# Fitting a minibinder to a helical face of a staphylococcal DUF1542 domain

How does a protein grip a helical surface where hydrocarbon side chains lie among amides and charged groups? It has to cover the nonpolar patches while leaving polar groups with either water or a suitable partner. That is the problem posed by this target, a DUF1542 domain-containing protein from Staphylococcus.

Target sequence: MDQAKTTGNTEINNIQPEVVKKSLARQAIDEVAKVKKEKINQMLDATEEEKEAAKQKVDEEVIKAKNNINQATTNDGVNNAKTTGKNTIENIQPEVVKNQKQDKR

The starting design is a helical minibinder of 91 residues: SEDEEFEYYRNAQKMADLIGLLLFEQLAKGKKISEVEAQLNEEQKKAFKFYIKELKEEAGEGEEKIEEIAKNEEFKEDVKELKELIKELKQ

The predicted pose of the binder on its target:
Amino acid sequence: MDQAKTTGNTEINNIQPEVVKKSLARQAIDEVAKVKKEKINQMLDATEEEKEAAKQKVDEEVIKAKNNINQATTNDGVNNAKTTGKNTIENIQPEVVKNQKQDKR
Amino acid sequence: SEDEEFEYYRNAQKMADLIGLLLFEQLAKGKKISEVEAQLNEEQKKAFKFYIKELKEEAGEGEEKIEEIAKNEEFKEDVKELKELIKELKQ
Repeated sequence: MDQAKTTGNTEINNIQPEVVKKSLARQAIDEVAKVKKEKINQMLDATEEEKEAAKQKVDEEVIKAKNNINQATTNDGVNNAKTTGKNTIENIQPEVVKNQKQDKR
Repeated sequence: SEDEEFEYYRNAQKMADLIGLLLFEQLAKGKKISEVEAQLNEEQKKAFKFYIKELKEEAGEGEEKIEEIAKNEEFKEDVKELKELIKELKQ
């Protein structure tokens, strides 16, 4: 007999395949953000305030990337939103103010 | 209950990359969601349950359908891509 229950997922797939793909894409964004924050924390040239501002910017871009992923309507759209979000997050850097004063005593 | 939902939400965010990758890798191998949950420690289980709840609501289907979808070759490729991304990020 036809596997309509199992292959009926293809006909029901309008609500299924994109959901799982979006879940994976959102997880990719979270991992990119986590690693980026770790890299920001390790920067020797930035103050803690500058690091925190950069990490907040990472959080903001995560929200934007996830919204773009959630709004996509095709598998290619999901992939594009993921790639765009990943690149945007990876390019975030603290805005380091040049410190002319080196306190060596 | 609202406090419980907030804690689950926070745990899901904290564990999101681990939970999703683990889930779909295991489902692709034919495991059930319950079998994946059994592999988790107590904190991870809280995040996992929140993740599964959100996934079921988004999909509009039960766990059986999610398990069937995860066996699809397209989703297996998505899992592979996520594993490769994580590997690159850690190098």

All structures here are computer models, and effects on binding are predicted from them, not measured. Each trial edits the current lead, meaning the best design so far, and is compared with it.

## Y51R

What happens when arginine replaces Tyr51 in the binder's helix 3?

Predicted binding is about the same, and the edit is not kept. Tyr51 hydrogen-bonds to target Ser23 and Gln27, while arginine bonds only to Ser23. The bond to Gln27 therefore seems dispensable.

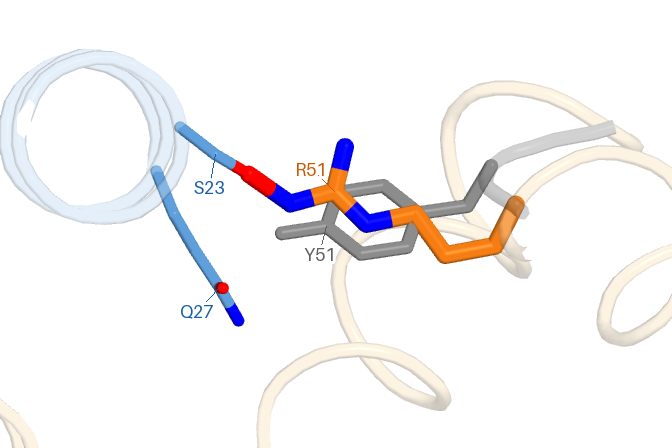
Y51R, with the old side chain in gray, the new one in orange, and target Ser23 and Gln27 in blue. Here and below, any dashes link polar atoms that lie close in one sampled model; a bond that most other predictions lack is treated as absent in the text.

## E58A and L89F

How does the binder fare with alanine for Glu58 in helix 3 and phenylalanine for Leu89 in helix 5?

It is a poorer predicted binder, so both edits are dropped. Glu58 lies against target Val19 and forms a salt bridge with Arg26, while Leu89 covers target Glu31, Val32 and Val35. The variant cannot be placed reliably. Losing the charge, adding the ring or both could be responsible.

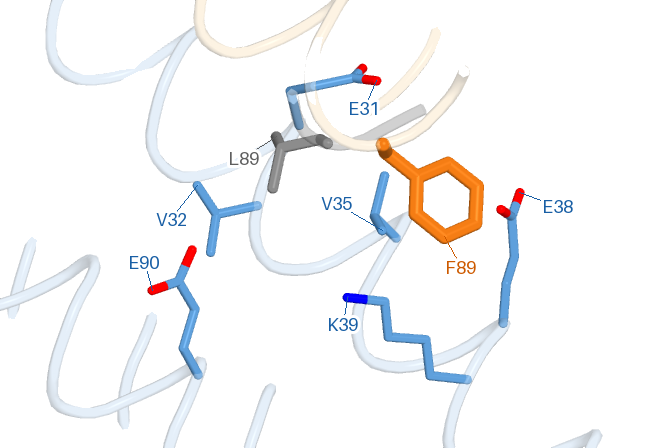
L89F overlaid on the earlier pose, near target Glu31, Val32 and Val35.

## L85F

What does an aromatic ring do in place of Leu85 in binder helix 5?

It leaves predicted binding essentially level and is not adopted. Phenylalanine touches target Ala28, Val32 and Lys86, as leucine does. The binder shifts, and its Leu21 loses a backbone hydrogen bond to target Gln27. Extra bulk appears tolerated but unrewarded.

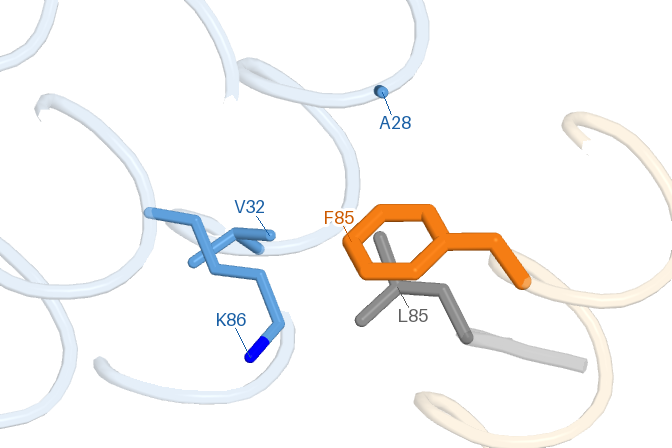
L85F beside target Ala28, Val32 and Lys86.

## Y51L

What if binder Tyr51 becomes leucine?

The variant is predicted to bind about as tightly, so the current lead stands. The hydrogen bonds to target Ser23 and Gln27 vanish, and leucine finds no lasting partner. In a shifted pose, binder Glu58 loses its salt bridge to target Arg26, while binder Leu55 meets target Val19, perhaps in compensation.

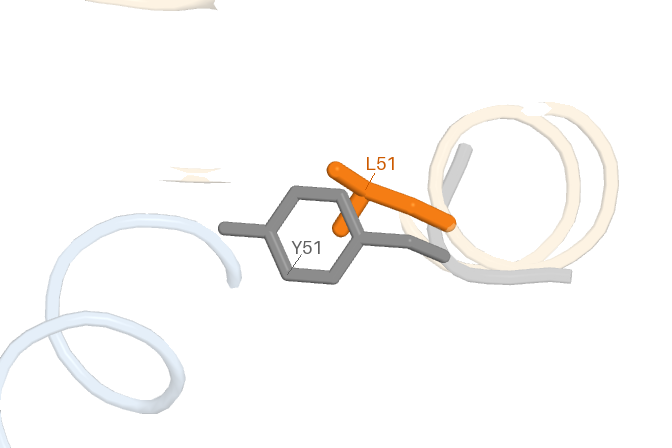
Y51L, with the old binder overlaid on the new pose.

## K65A

Does trimming Lys65 to alanine in binder helix 4 matter?

Predicted binding hardly changes, and lysine stays. Neither side chain holds a consistent target contact, which may be why. Elsewhere, binder Phe75 takes over from Val79 in touching target Leu24.

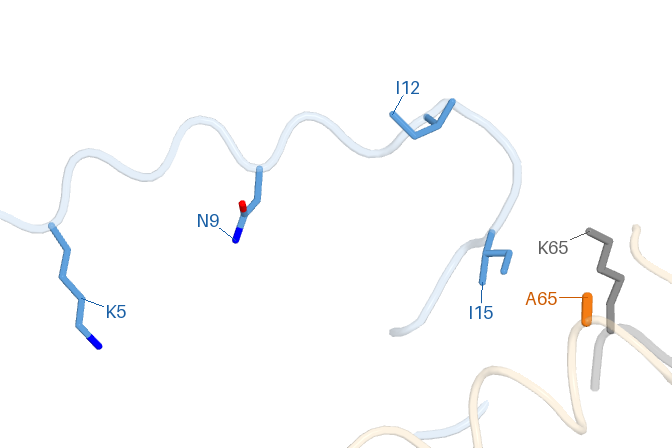
K65A with target Lys5, Asn9, Ile12 and Ile15.

## E64D

What comes of shortening Glu64 to aspartate in the same helix?

The result is an equivalent predicted binder, which is set aside. The charge is preserved, and neither acid engages the target steadily. Binder Asp78 and Val79 lose contact with target Leu24 at no evident cost.

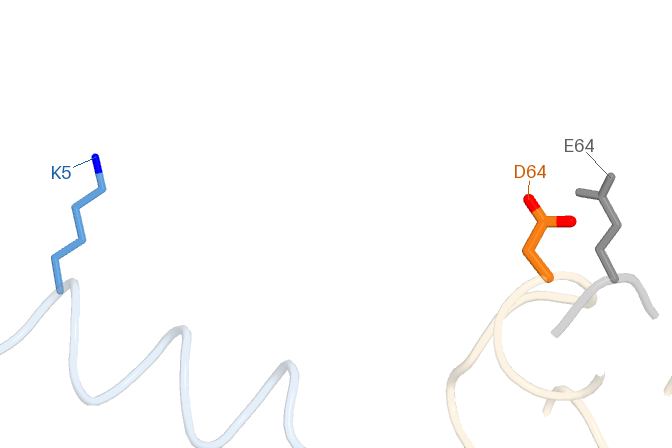
E64D with target Lys5.

## L85K

How does lysine serve in place of binder Leu85?

This variant is predicted to bind more weakly, and leucine remains. Leu85 rests on target Ala28, Val32 and Lys86, whereas the lysine variant has no dependable pose. Since phenylalanine is tolerated, the likely trouble is a positive charge on a nonpolar patch next to a target lysine.

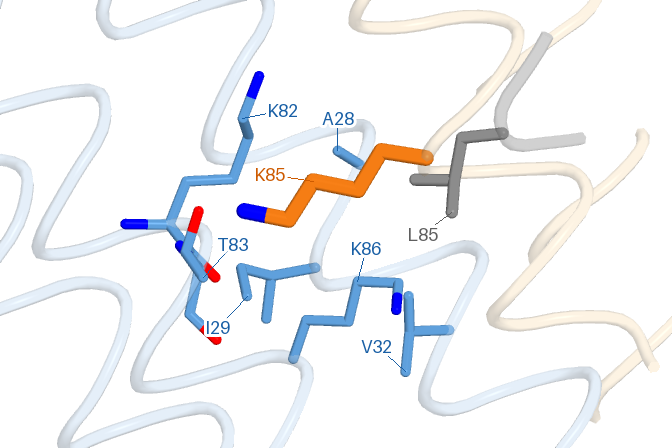
L85K overlaid on the earlier pose, near target Ala28, Val32, Lys82 and Lys86.

## A16I and F24L

What follows when Ala16 becomes isoleucine and Phe24 becomes leucine in binder helix 1?

The pair makes a poorer predicted binder and is discarded. Ala16 only grazes target Gln27 and Asp30, while Phe24 sits against target Val20 and Leu24. The new contacts are uncertain. Isoleucine might crowd polar neighbours, or leucine might cover less than the ring, but the effects cannot be separated.

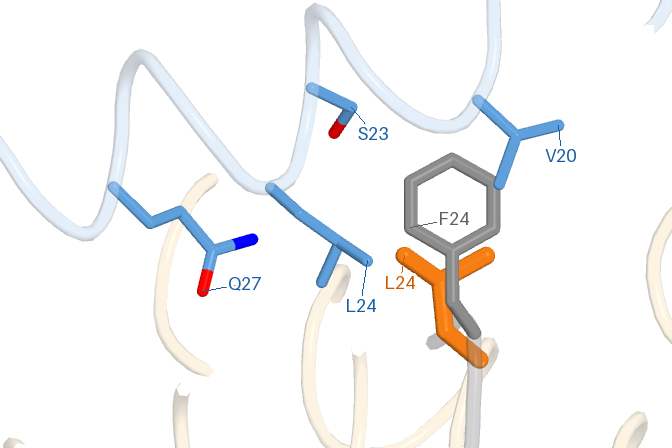
F24L with target Val20, Ser23, Leu24 and Gln27.

## E81L

What is the effect of leucine for Glu81 in binder helix 5?

The design is predicted to bind more weakly, so glutamate stays. Glu81 merely brushes target Lys82, and the variant yields no trustworthy pose. So faint a contact does not explain the result, although attraction between the opposite charges may contribute.

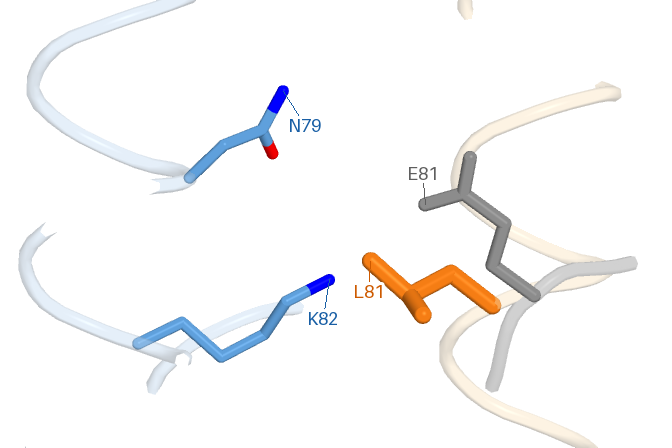
E81L overlaid on the earlier pose, near target Asn79 and Lys82.

## F75I

What happens when isoleucine replaces Phe75 in binder helix 5?

The variant is a far better predicted binder and becomes the current lead. Both side chains contact target Pro17, Val20 and Lys21. Binder Glu74 gains a salt bridge to that lysine, while binder Phe24, Asp78 and Val79 lose their packing against target Leu24. The smaller, branched side chain may fit this patch better and let the neighbouring charges pair.

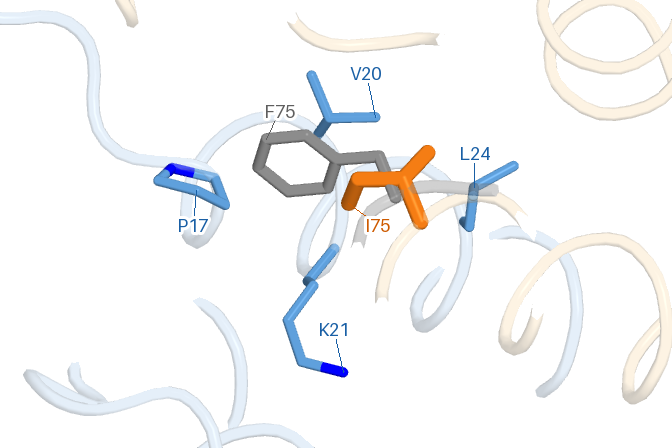
F75I with target Pro17, Val20, Lys21 and Leu24.

## A59L

How does enlarging Ala59 to leucine in binder helix 3 play out?

The design is predicted to bind more tightly, and the edit joins F75I in the current lead. Alanine touches only target Val19, whereas leucine also reaches Gln16. The longer side chain probably shields more surface from water.

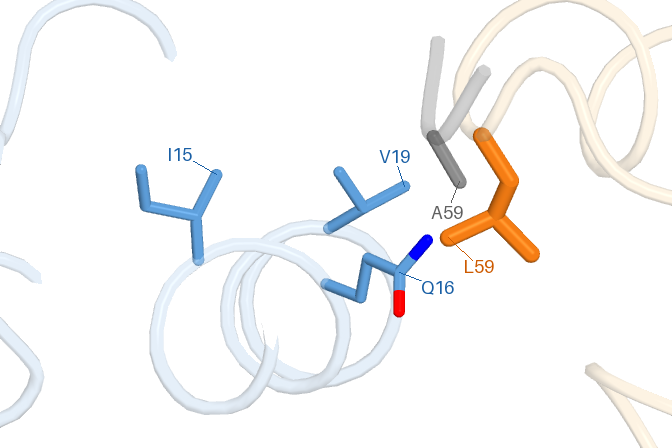
A59L with target Ile15, Gln16 and Val19.

## Y51F and L89R

What if binder Tyr51 loses its hydroxyl while Leu89 becomes arginine?

A far poorer predicted binder results, and neither edit is kept. Phe51 cannot make tyrosine's hydrogen bond to target Ser23. Arg89 keeps leucine's contacts with target Glu31 and Val35 and adds a salt bridge to Glu31, but it leaves Val32 and approaches the positive Lys34. The earlier tolerance at binder position 51 casts suspicion on arginine, though neither edit is tested alone.

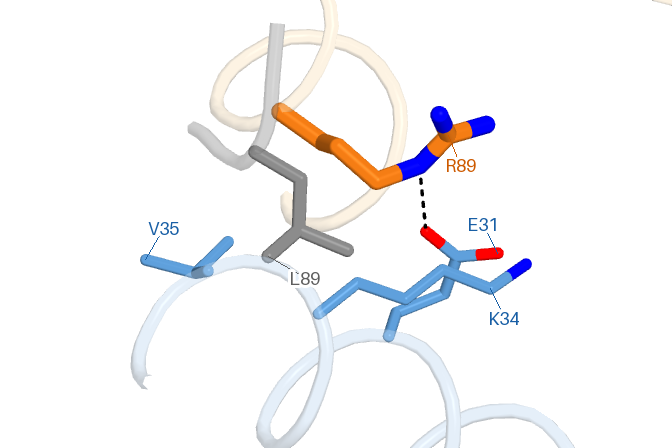
L89R with target Glu31, Lys34 and Val35, the old binder overlaid on the new pose.

## L18F

How does phenylalanine compare with Leu18 in binder helix 1?

With the ring, the design is predicted to bind more weakly, so leucine is retained. Both residues lean on target Glu31, and the contacts offer no explanation for the difference.

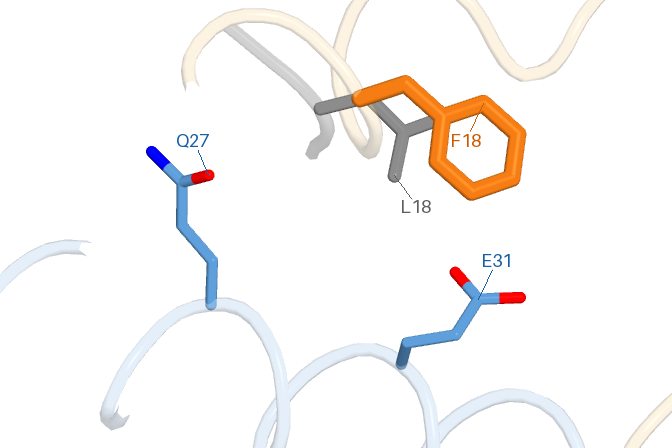
L18F with target Gln27 and Glu31.

## L55V and L59F

What do valine for Leu55 and phenylalanine for Leu59 do together in binder helix 3?

The variant is predicted to bind far more weakly and is dropped. Leu55 skims target Val19, Val20 and Ser23, while valine settles on Val20. Phe59 trades leucine's contacts with target Gln16 and Val19 for Pro17. The binder moves, losing hydrogen bonds from its Gly20 and Leu21 backbone and from Tyr51. New polar contacts from its Asp17 and Glu58 apparently fail to compensate, and either edit could drive the shift.

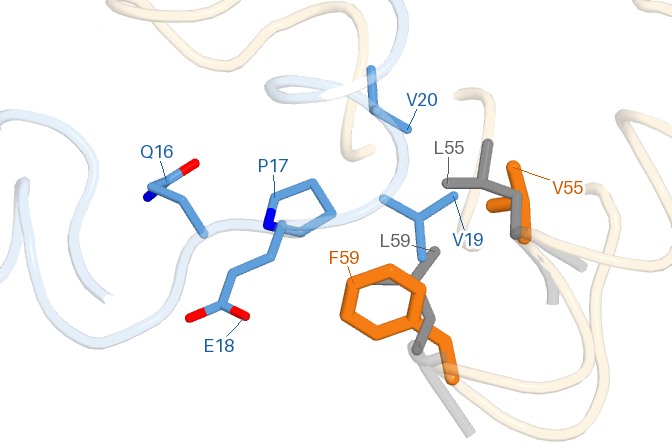
L59F and L55V with target Gln16, Pro17, Val19 and Val20, the old binder overlaid on the new pose.

## D78E and L82G

What comes of lengthening Asp78 to glutamate and reducing Leu82 to glycine in binder helix 5?

Together they give a better predicted binder, and both are carried forward. Glu78 keeps aspartate's salt bridge to target Lys21, adds one to Lys82 and touches Leu24. Glycine gives up leucine's packing on target Gln27 and Ala28. Binder Ala16 replaces Leu21 as a backbone hydrogen-bond partner of target Gln27. The longer acid, the freed space or both may account for the gain.

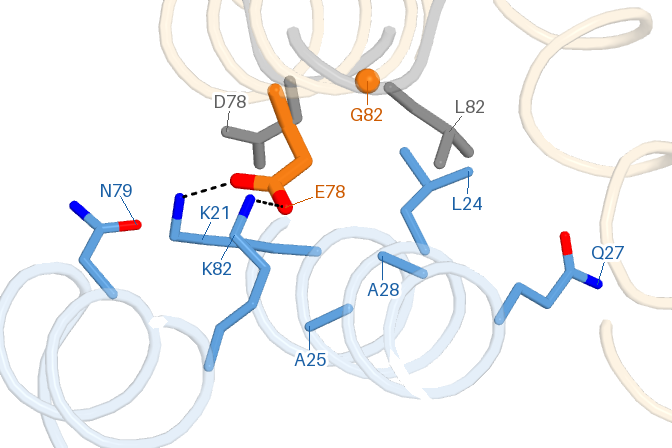
D78E and L82G with target Lys21, Leu24, Gln27, Ala28 and Lys82.

## I86E

How does glutamate fare in place of Ile86 in binder helix 5?

It makes a much poorer predicted binder and is rejected. Ile86 presses against target Glu31, and the variant cannot be positioned with confidence. Repulsion between the acids, along with lost packing, is a plausible cause.

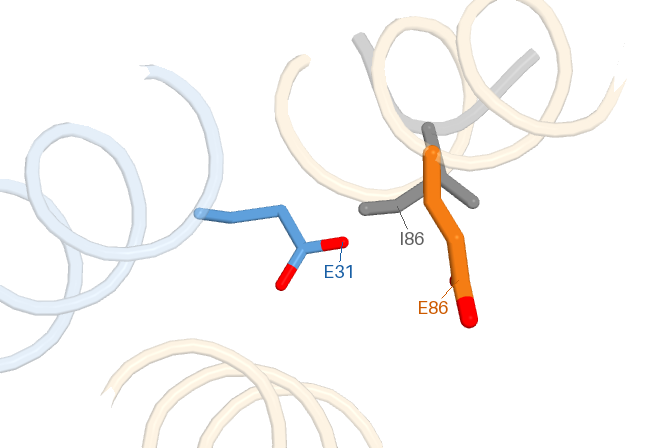
I86E overlaid on the earlier pose, near target Glu31.

## D17L

What happens when leucine replaces Asp17 in binder helix 1?

Predicted binding stays about level, so aspartate remains. Asp17 lies against the like-charged target Asp30 and Glu31, while leucine contacts target Gln27, Ala28 and Glu31. Binder Gly20 loses its backbone hydrogen bond to target Gln27, which may cancel any relief from repulsion.

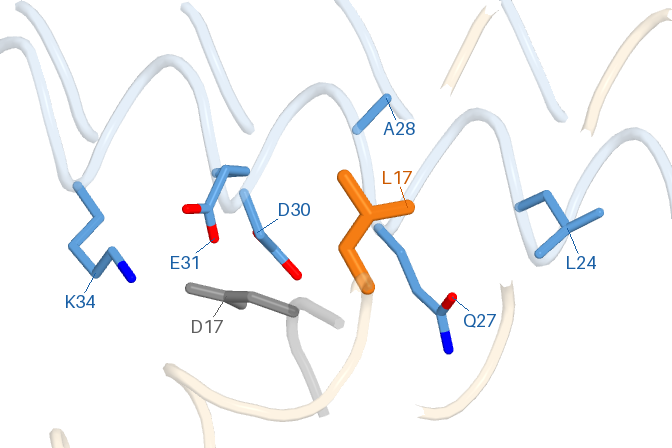
D17L with target Gln27, Ala28, Asp30 and Glu31.

## I75V

What if binder Ile75 is shortened by a carbon, to valine?

The variant is predicted to bind more weakly, and isoleucine stays. Valine keeps target Pro17 and Val20 but no longer reaches Lys21. Binder Glu74 also stops packing against that lysine, and binder Ala16 loses its backbone bond to target Gln27. Valine seems too small where phenylalanine seems too bulky.

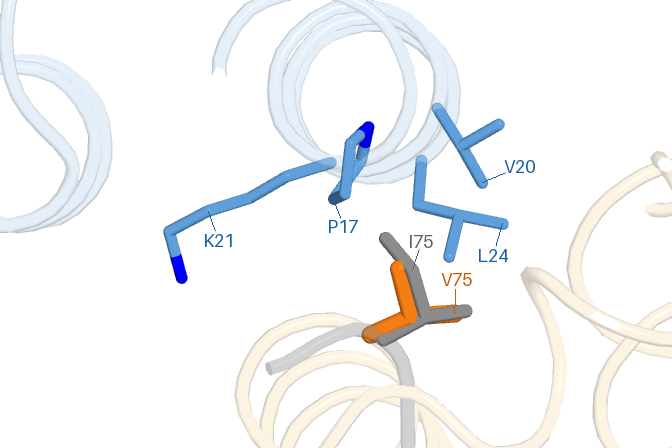
I75V with target Pro17, Val20, Lys21 and Leu24.

## E61G

What does glycine do in place of Glu61, in the loop between binder helices 3 and 4?

It produces a far poorer predicted binder and is not kept. Glu61 hydrogen-bonds to target Gln16, while glycine has no persistent contact. The pose changes, with binder Ala16 losing its bond to target Gln27 and binder Asp17 leaving target Asp30 and Glu31. Both the missing side chain and a more flexible loop could contribute.

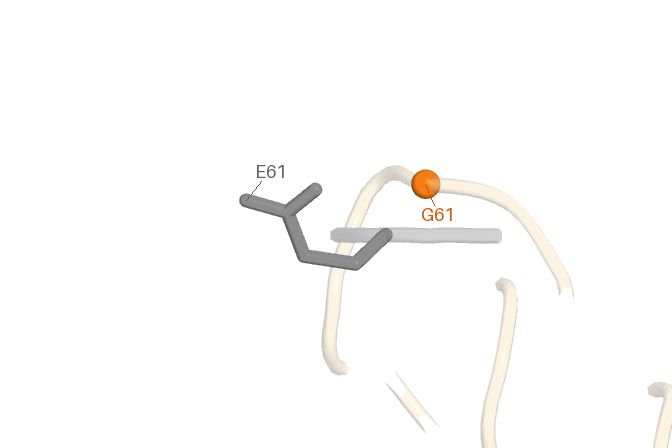
E61G, with the old binder overlaid on the new pose.

## F75I, A59L, D78E and L82G together

The best design overall carries these four edits and is a far better predicted binder than the start, with a confidently modelled interface.

Final sequence: SEDEEFEYYRNAQKMADLIGLLLFEQLAKGKKISEVEAQLNEEQKKAFKFYIKELKEELGEGEEKIEEIAKNEEIKEEVKEGKELIKELKQ

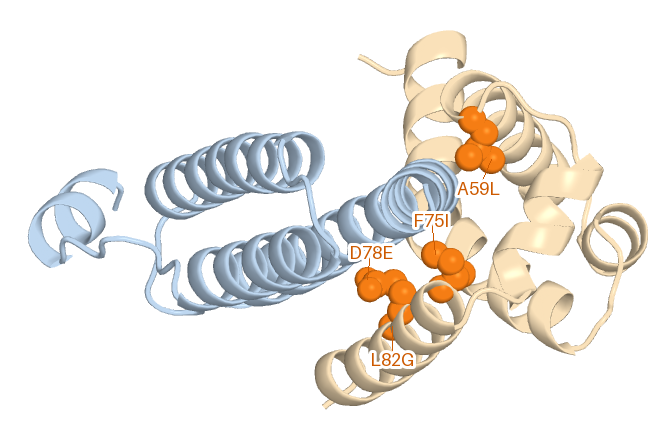
The whole final complex, with the target in pale blue, the binder in pale orange and the side chains that differ from the start as orange spheres.

## What does this target want from a binder?

The predictions favor well-sized aliphatic side chains over the target's stretch from Gln16 to Lys21. Isoleucine at binder position 75 outdoes both phenylalanine and valine, and leucine at 59 outdoes alanine. Farther along, they favor keeping binder positions 85, 86 and probably 89 nonpolar against target Ala28, Glu31, Val32 and Val35.

Acids surround this packing in the final model. Binder Glu74, Glu78 and Glu81 between them pair with target Lys21 and Lys82, binder Glu58 pairs with target Arg26, and binder Glu61 hydrogen-bonds to target Gln16. The evidence for binder Glu78 holds only in combination with Gly82. Binder positions 17, 51, 64 and 65 tolerate the single edits tried, without gain.

The predictions argue against lysine at binder position 85, glutamate at 86, leucine at 81, phenylalanine at 18 and glycine at 61. No trial that introduces an aromatic ring improves predicted binding, so fit appears to matter more than bulk on this surface.